User: Which surface does this nanobody cover on its target, an AsnC/Lrp ligand-binding domain protein from an unclassified Nitrososphaerota?

Target: MPTAFVLIKCEEGEEPRIMRKLAGTDWVREVKPTVGHYDLLTKVASPSVEQLNEVIEEIHGHDKVRSTQVLLKMNEITEAA

Starting nanobody: EVQLLESGGGLVQAGDSLRLSCAASGRTFSIYLSGWFRQAPGKEREFVAAISLLGKRTYYADSVKGRFTISRDNAKNTVYLQMNSLKPEDTAIYYCAAALIYDRDAITDPDGYDYWGQGTQVTVSS

Backbone model:
């Protein structure tokens, strides 16, 4: 099952609101606060890479999400030829 | 591990149109933002346009809004820049760029992009 971990930088003070929105988002498995440069860590796991990318684009579309870094589990993802 | 190849540049007259293409190969599903920059002689590389992975979000420099359109065809791993109503000041080398990290504050910043093409020359004569 395609899996990604998404580190999220939020606008200051928006972390609880973004966590609640992400908890209701398809294939978001976990959302946790983090320490350091990023504010949240999100685990996304979906039936296909196409669905995984749709969730990542939805995360990017939240107006209070400033940036993301995506860590893919490459051994669970088949690259398209 | 991502290679970008621009095409479609050339010499045209003011008012003409051109379409640039940027073909991507490699791990293209890891690219979350694709863009176009341009560099005129003696000037810094400047932002032109960008598009998100699925095309749901687009961004344009003020100087090209209404004249240029960015689009993509994910089946072909290709990003396009349709340039209409070209002006002599659009003369530049146009570079395709791709970012692995989405950063809303760095969309217009060349330092926000991880991979670059070789560039294609666009020359607009008066």
């Amino acid at each position: 099952m395609p899996t990604a971990f998404v580190l999220i930088k939020c606008e200051e003070g928006e972390e609880p609101r973004i966590m609640r929105k992400l908890a209701g988002t398809d294939w978001v498995r976990e959302v946790k606060p983090t320490v350091g440069h990023y504010d949240l860590l999100t685990k996304v796991a979906s039936p296909s890479v196409e669905q995984l990318n749709e969730v990542i684009e939805e995360i990017h579309g939240h107006d209070k999400v400033r940036s993301t870094q995506v860590l893919l589990k490459m051994n669970e993802i088949t690259e398209a030829a | 591990e991502v290679q970008l190849l621009e095409s479609g540049g050339g010499l045209v007259q003011a008012g003409d149109s051109l379409r640039l293409s940027c073909a991507a190969s490699g791990r293209t599903f890891s690219i979350y933002l694709s863009g176009w920059f341009r560099q005129a002689p003696g000037k810094e590389r400047e932002f032109v346009a960008a598009i998100s992975l699925l095309g749901k979000r687009t961004y344009y420099a003020d100087s090209v809004k209404g004249r240029f359109t960015i689009s993509r065809d994910n089946a072909k791993n290709t990003v396009y820049l349709q340039m209409n109503s070209l002006k002599p000041e659009d003369t530049a080398i146009y570079y395709c760029a791709a970012a692995l990290i989405y950063d809303r504050d760095a969309i217009t910043d060349p330092d926000g992009y991880d991979y670059w093409g070789q560039g294609t020359q666009v020359t607009v004569s008066s």

Advisor: With each chain numbered sequentially, CDR2 lies on the target helix running through N53, E57 and G61, while CDR3 follows the strand from R66 to Q69. Binder Y32, in CDR1, sits between them. All structures and binding effects here are computed, and none is measured.

User: Taking this design as the reference, is L54Y likely to gain or lose affinity?

Advisor: It is predicted to lose affinity. L54, in CDR2, rests against target N53, E54 and E57, and its backbone hydrogen-bonds to E57. The mutant has no reliable pose, so excess bulk is only a possible cause.

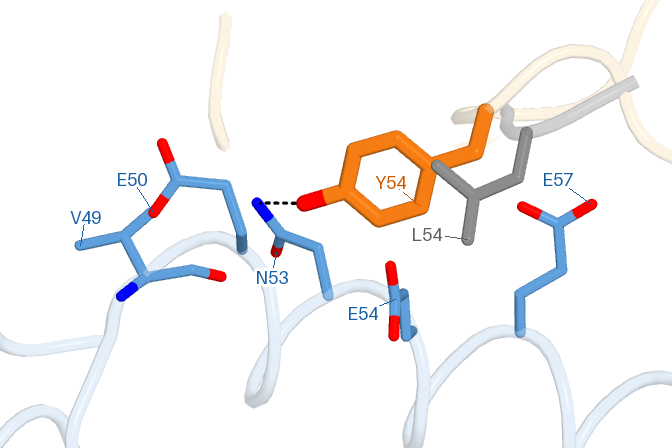
L54Y near target N53, E54 and E57, with the old side chain gray, the new one orange and target residues blue. Here and below, any dashes link polar atoms that lie close in one sampled model; the description keeps to bonds found in a majority of the models.

User: How does binding shift, if at all, with L54E?

Advisor: Predicted binding shifts downward, again without a dependable pose. A carboxylate beside target E54 and E57 plausibly brings repulsion.

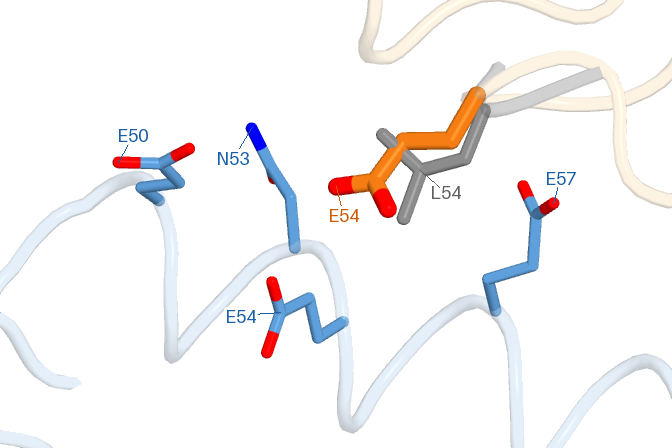
L54E laid onto the reference pose, near target N53, E54 and E57.

User: Could K56Y boost binding?

Advisor: Yes, it likely does, and it becomes the reference. The tyrosine keeps this CDR2 position's packing and backbone hydrogen bond with target E57, and adds both packing and a hydrogen bond with E54. Those seem worth more than lysine's charge.

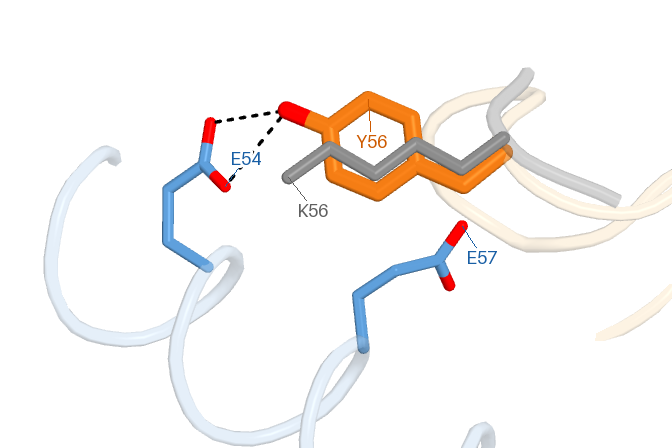
K56Y beside target E54 and E57.

User: Would R57Y help or hurt?

Advisor: The prediction is that it helps, so it is carried forward. Binder R57 touches only target G61, whereas tyrosine also lies against E57. A flat ring may suit the patch that glycine leaves open on the helix.

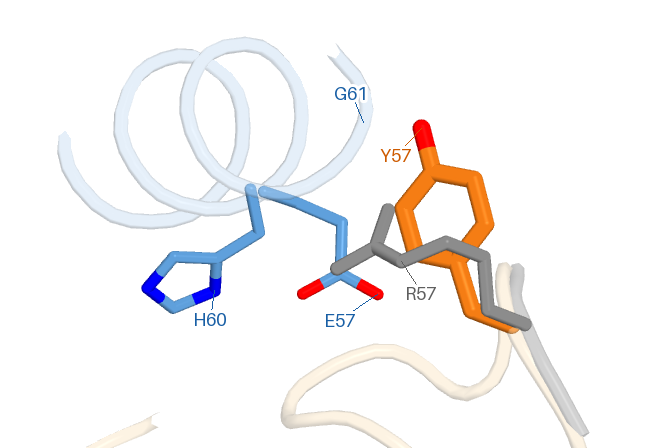
R57Y with target E57, H60 and G61.

User: Is F29L/Y102H enhancing, reducing or neutral for affinity?

Advisor: Strongly affinity-reducing, as modelled. F29, in CDR1, has no stable contact in the reference. Y102, in CDR3, leans on target H60 and pairs backbones with T68. That makes Y102H the likelier cause, but the mutant has no trustworthy pose and neither edit is isolated.

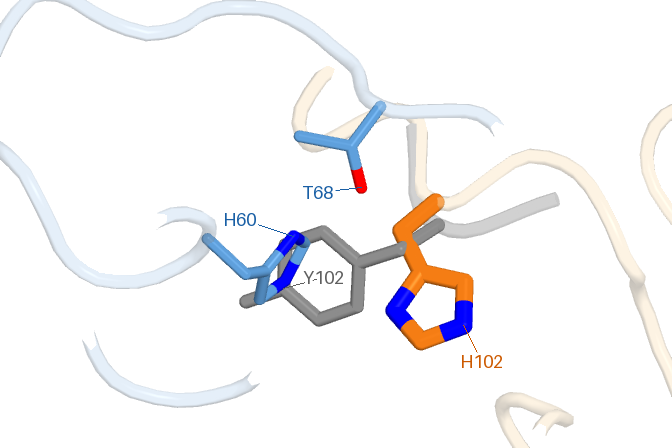
Y102H near target H60 and T68.

User: Is L53F harmful or helpful?

Advisor: Harmful in this reference, the prediction says. Both residues at this CDR2 position touch target N53, and the mutant adds a backbone hydrogen bond to E57. The contacts don't explain the loss.

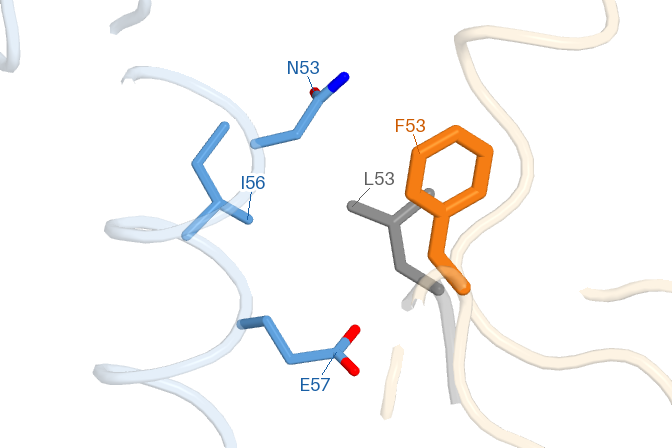
L53F with target N53, I56 and E57.

User: Should L53P/Y56S gain or lose affinity?

Advisor: It is expected to lose a great deal, and cannot be placed reliably. Serine removes the ring lying on target E54 and E57. Proline, replacing the leucine against N53, restricts the backbone and lacks an amide hydrogen. Either could unsettle CDR2.

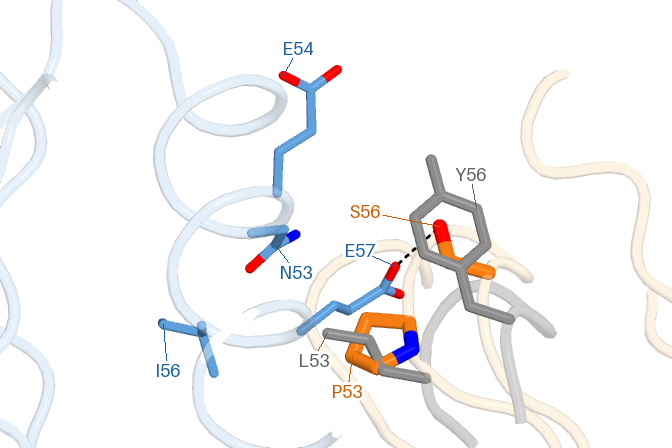
L53P/Y56S near target N53, E54, I56 and E57.

User: Which way does Y32T/Y102L move binding?

Advisor: Downward, by prediction. Y32 covers target I56, H60 and V70, while threonine only grazes T68 and V70. L102 keeps the H60 contact and the T68 backbone bond. New contacts from binder F29, L53 and Y59 to target K73, I56 and H60, respectively, don't compensate. Losing the Y32 ring is the likelier cause, though unproven.

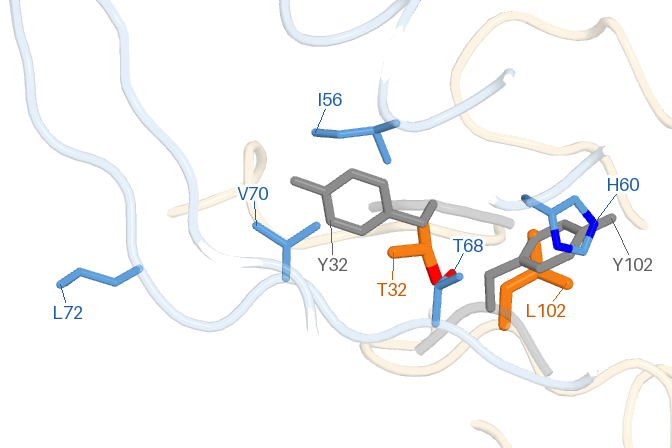
Y32T/Y102L with target I56, H60, T68 and V70.

User: Could F29S/T108P strengthen binding?

Advisor: Yes, predicted binding rises, and both edits join the reference. Where F29 has no lasting contact, S29 forms a backbone hydrogen bond to target K73. Position 108, in CDR3, makes no stable contact either way, though proline might stiffen the loop. Neither edit can take the credit alone.

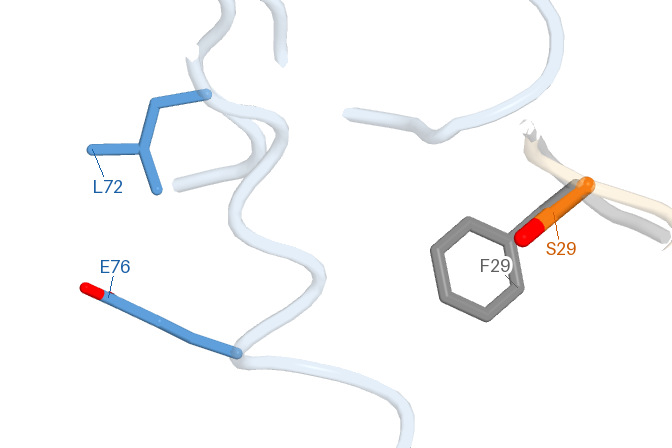
F29S near target L72 and E76.

User: Does L54I help or hurt?

Advisor: It is predicted to hurt. Isoleucine keeps leucine's contacts with target N53, E54 and E57, but binder Y56 loses its hydrogen bond and packing with E54. Branching next to the backbone may disturb that neighbour.

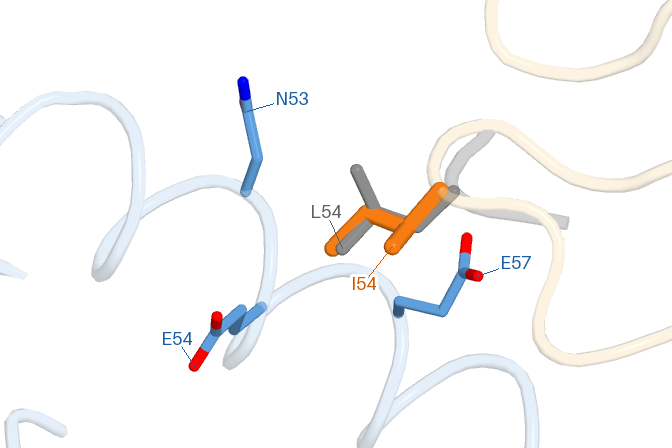
L54I against target N53, E54 and E57.

User: How would you classify L53T/R104G?

Advisor: As sharply reducing predicted affinity, with no credible pose. L53 now touches target N53 and I56, with a backbone bond to E57, and threonine offers less nonpolar surface. R104, in CDR3, hydrogen-bonds to the backbone of target H60, H62 and V65, and pairs backbones with R66 despite their like charges. Glycine removes the side chain that reaches the helix end, but the two effects can't be separated.

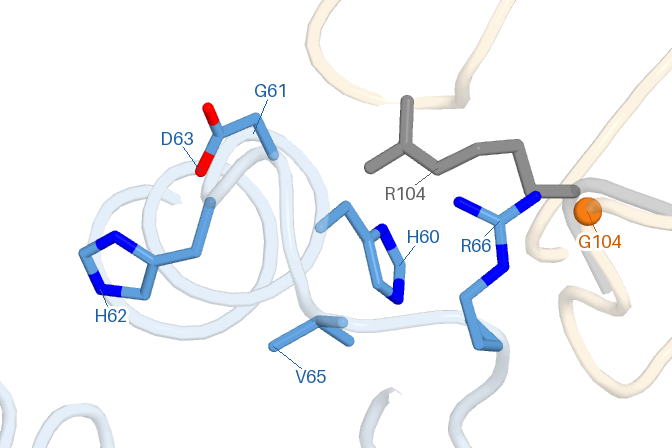
R104G laid onto the reference pose, near target H60, H62, V65 and R66.

User: Is L54H/R104Q helpful or harmful?

Advisor: Very harmful, in the model, and its placement is uncertain. Histidine puts a polar ring where leucine meets the target helix. Glutamine is shorter than arginine and uncharged, so probably can't reproduce its bonds to the target backbone. Either edit may be responsible.

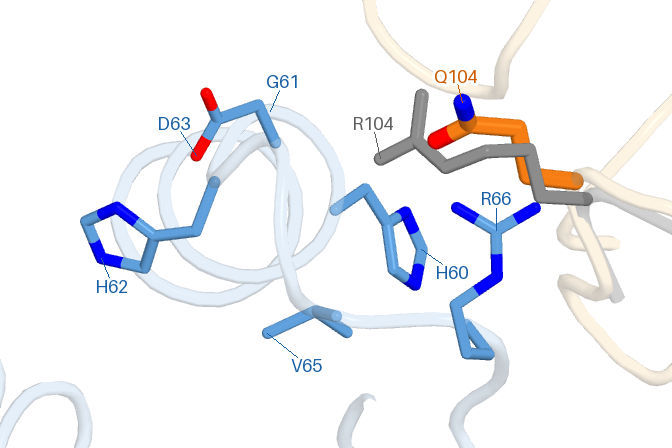
R104Q laid onto the reference pose, near target H60, H62, V65 and R66.

User: In the current reference, does L54E gain or lose affinity?

Advisor: It is predicted to lose heavily. The glutamate keeps leucine's contacts with target N53 and E57 but not E54. Binder Y56 and S29 lose their hydrogen bonds to target E54 and K73, and Y32 leaves H60. Repulsion from the acidic helix would fit both L54E mutants.

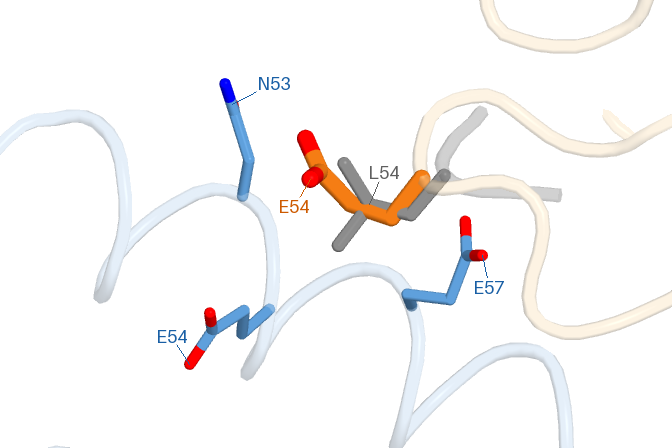
L54E with target N53, E54 and E57.

User: How does binding shift with L53V?

Advisor: Computed binding falls. Valine touches only target E57, giving up N53, I56 and the backbone bond, although binder Y57 gains contact with H60. It is probably too short.

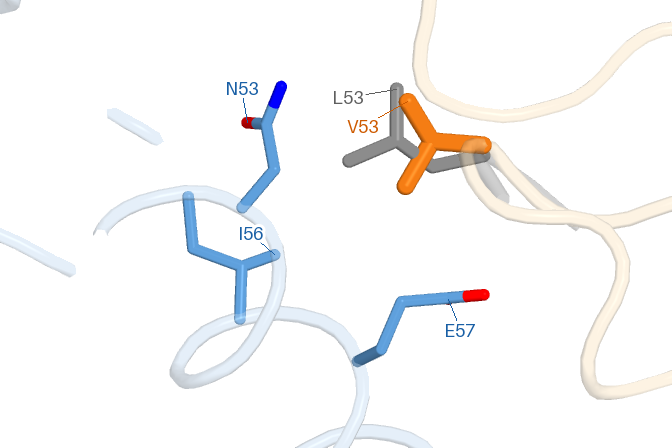
L53V with target N53, I56 and E57.

User: Could G55S improve binding?

Advisor: No, it likely weakens it. G55, in CDR2, makes a backbone hydrogen bond to target E57, which serine merely brushes. Binder L53 loses its E57 bond and Y56 loses its hold on E54, though Y57 gains a bond to the E57 backbone. The turn may need glycine's flexibility.

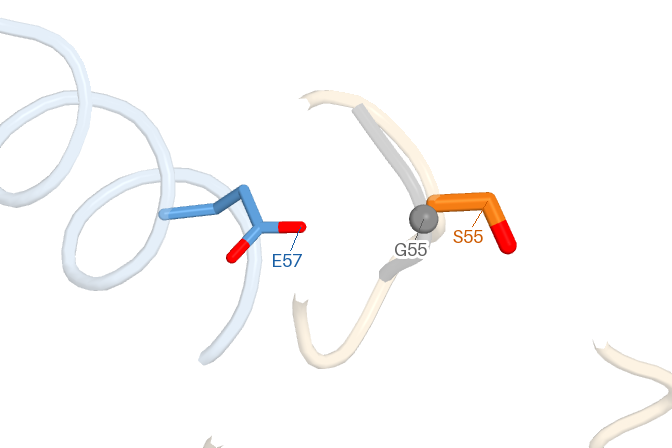
G55S beside target E57.

User: Would L53Y help or hurt?

Advisor: Hurt, according to the prediction. Tyrosine keeps target N53 but loses I56 and the E57 bond, and binder S29 releases K73. Its hydroxyl may fit poorly here.

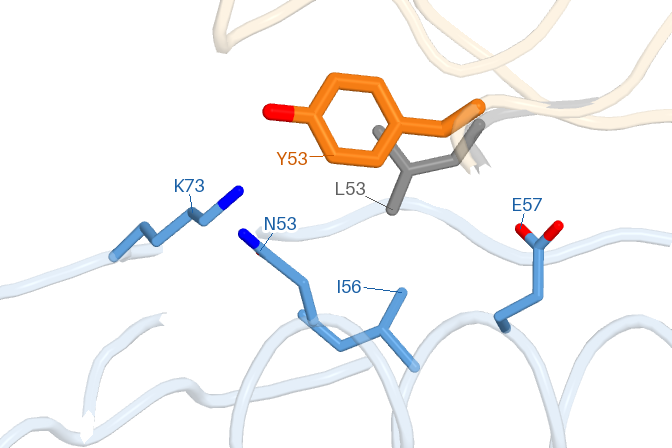
L53Y with target N53, I56, E57 and K73.

User: How would you classify L53F in the current reference?

Advisor: Affinity-enhancing, as predicted here, and it becomes the reference. Phenylalanine extends leucine's packing on target N53 and I56 to E57 and H60. Binder Y57 gains H60 and a bond to the E57 backbone, while the backbone bonds from 53 to E57 and from S29 to K73 disappear. This edit fares worse before F29S/T108P, so its benefit seems to depend on context.

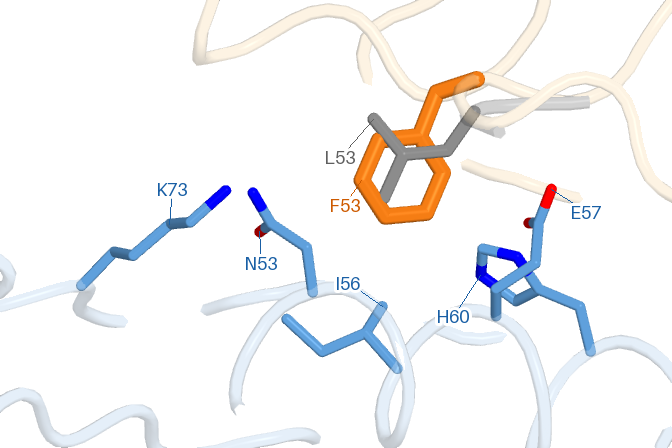
L53F with target N53, I56, E57, H60 and K73.

User: Is S52F harmful or helpful?

Advisor: It is predicted to be very harmful, leaving no convincing pose. S52, in CDR2, hydrogen-bonds to target E57. Phenylalanine cannot make that side-chain bond and probably crowds the site.

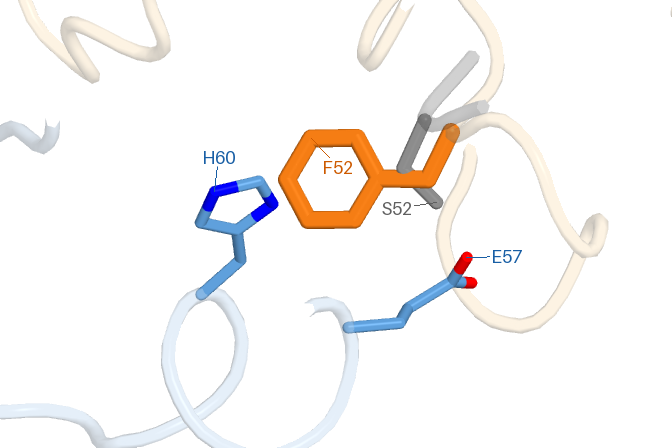
S52F near target E57 and H60.

User: Which design is best overall?

Advisor: The one carrying F29S/L53F/K56Y/R57Y/T108P. Its predicted binding is far better than the starting design's, and its interface is modelled with confidence.

Final nanobody: EVQLLESGGGLVQAGDSLRLSCAASGRTSSIYLSGWFRQAPGKEREFVAAISFLGYYTYYADSVKGRFTISRDNAKNTVYLQMNSLKPEDTAIYYCAAALIYDRDAIPDPDGYDYWGQGTQVTVSS

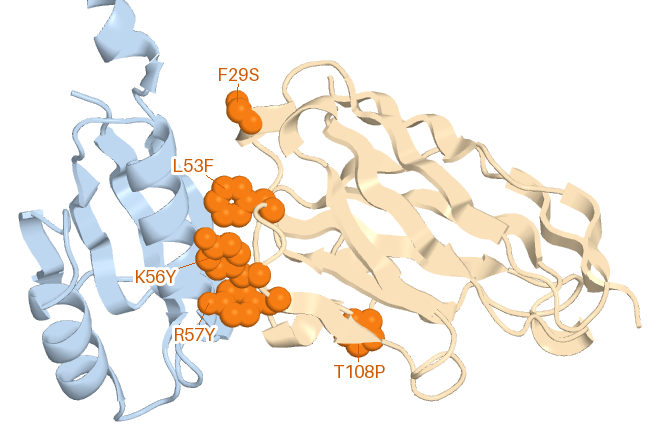
The final complex, with the target pale blue, the binder pale orange and side chains that differ from the start as orange spheres.

User: What does this target want from a binder?

Advisor: The predictions favor a CDR2 wrapped around target E57, with hydrogen bonds from the small, polar S52 and the backbones of L54, G55 and Y56. Leucine at 54 beats each replacement tried. Tyrosines at binder 56 and 57 outdo the original basic residues, reaching target E54, H60 and G61. Position 53 suits a sizeable nonpolar side chain against N53 and I56, with phenylalanine preferred only in the background containing F29S/T108P.

Beyond CDR2, the favored design keeps Y32 over target I56, H60 and V70, where it also hydrogen-bonds to K73. Y102 pairs backbones with T68, R104 binds the backbone at the helix end, and D105 forms a salt bridge with target R66. Support for Y32, Y102 and R104 comes from paired edits, and D105 is untested.

The predictions argue against bulk at binder 52, valine or tyrosine at 53, serine at 55, and an acid at 54 facing the target's glutamates.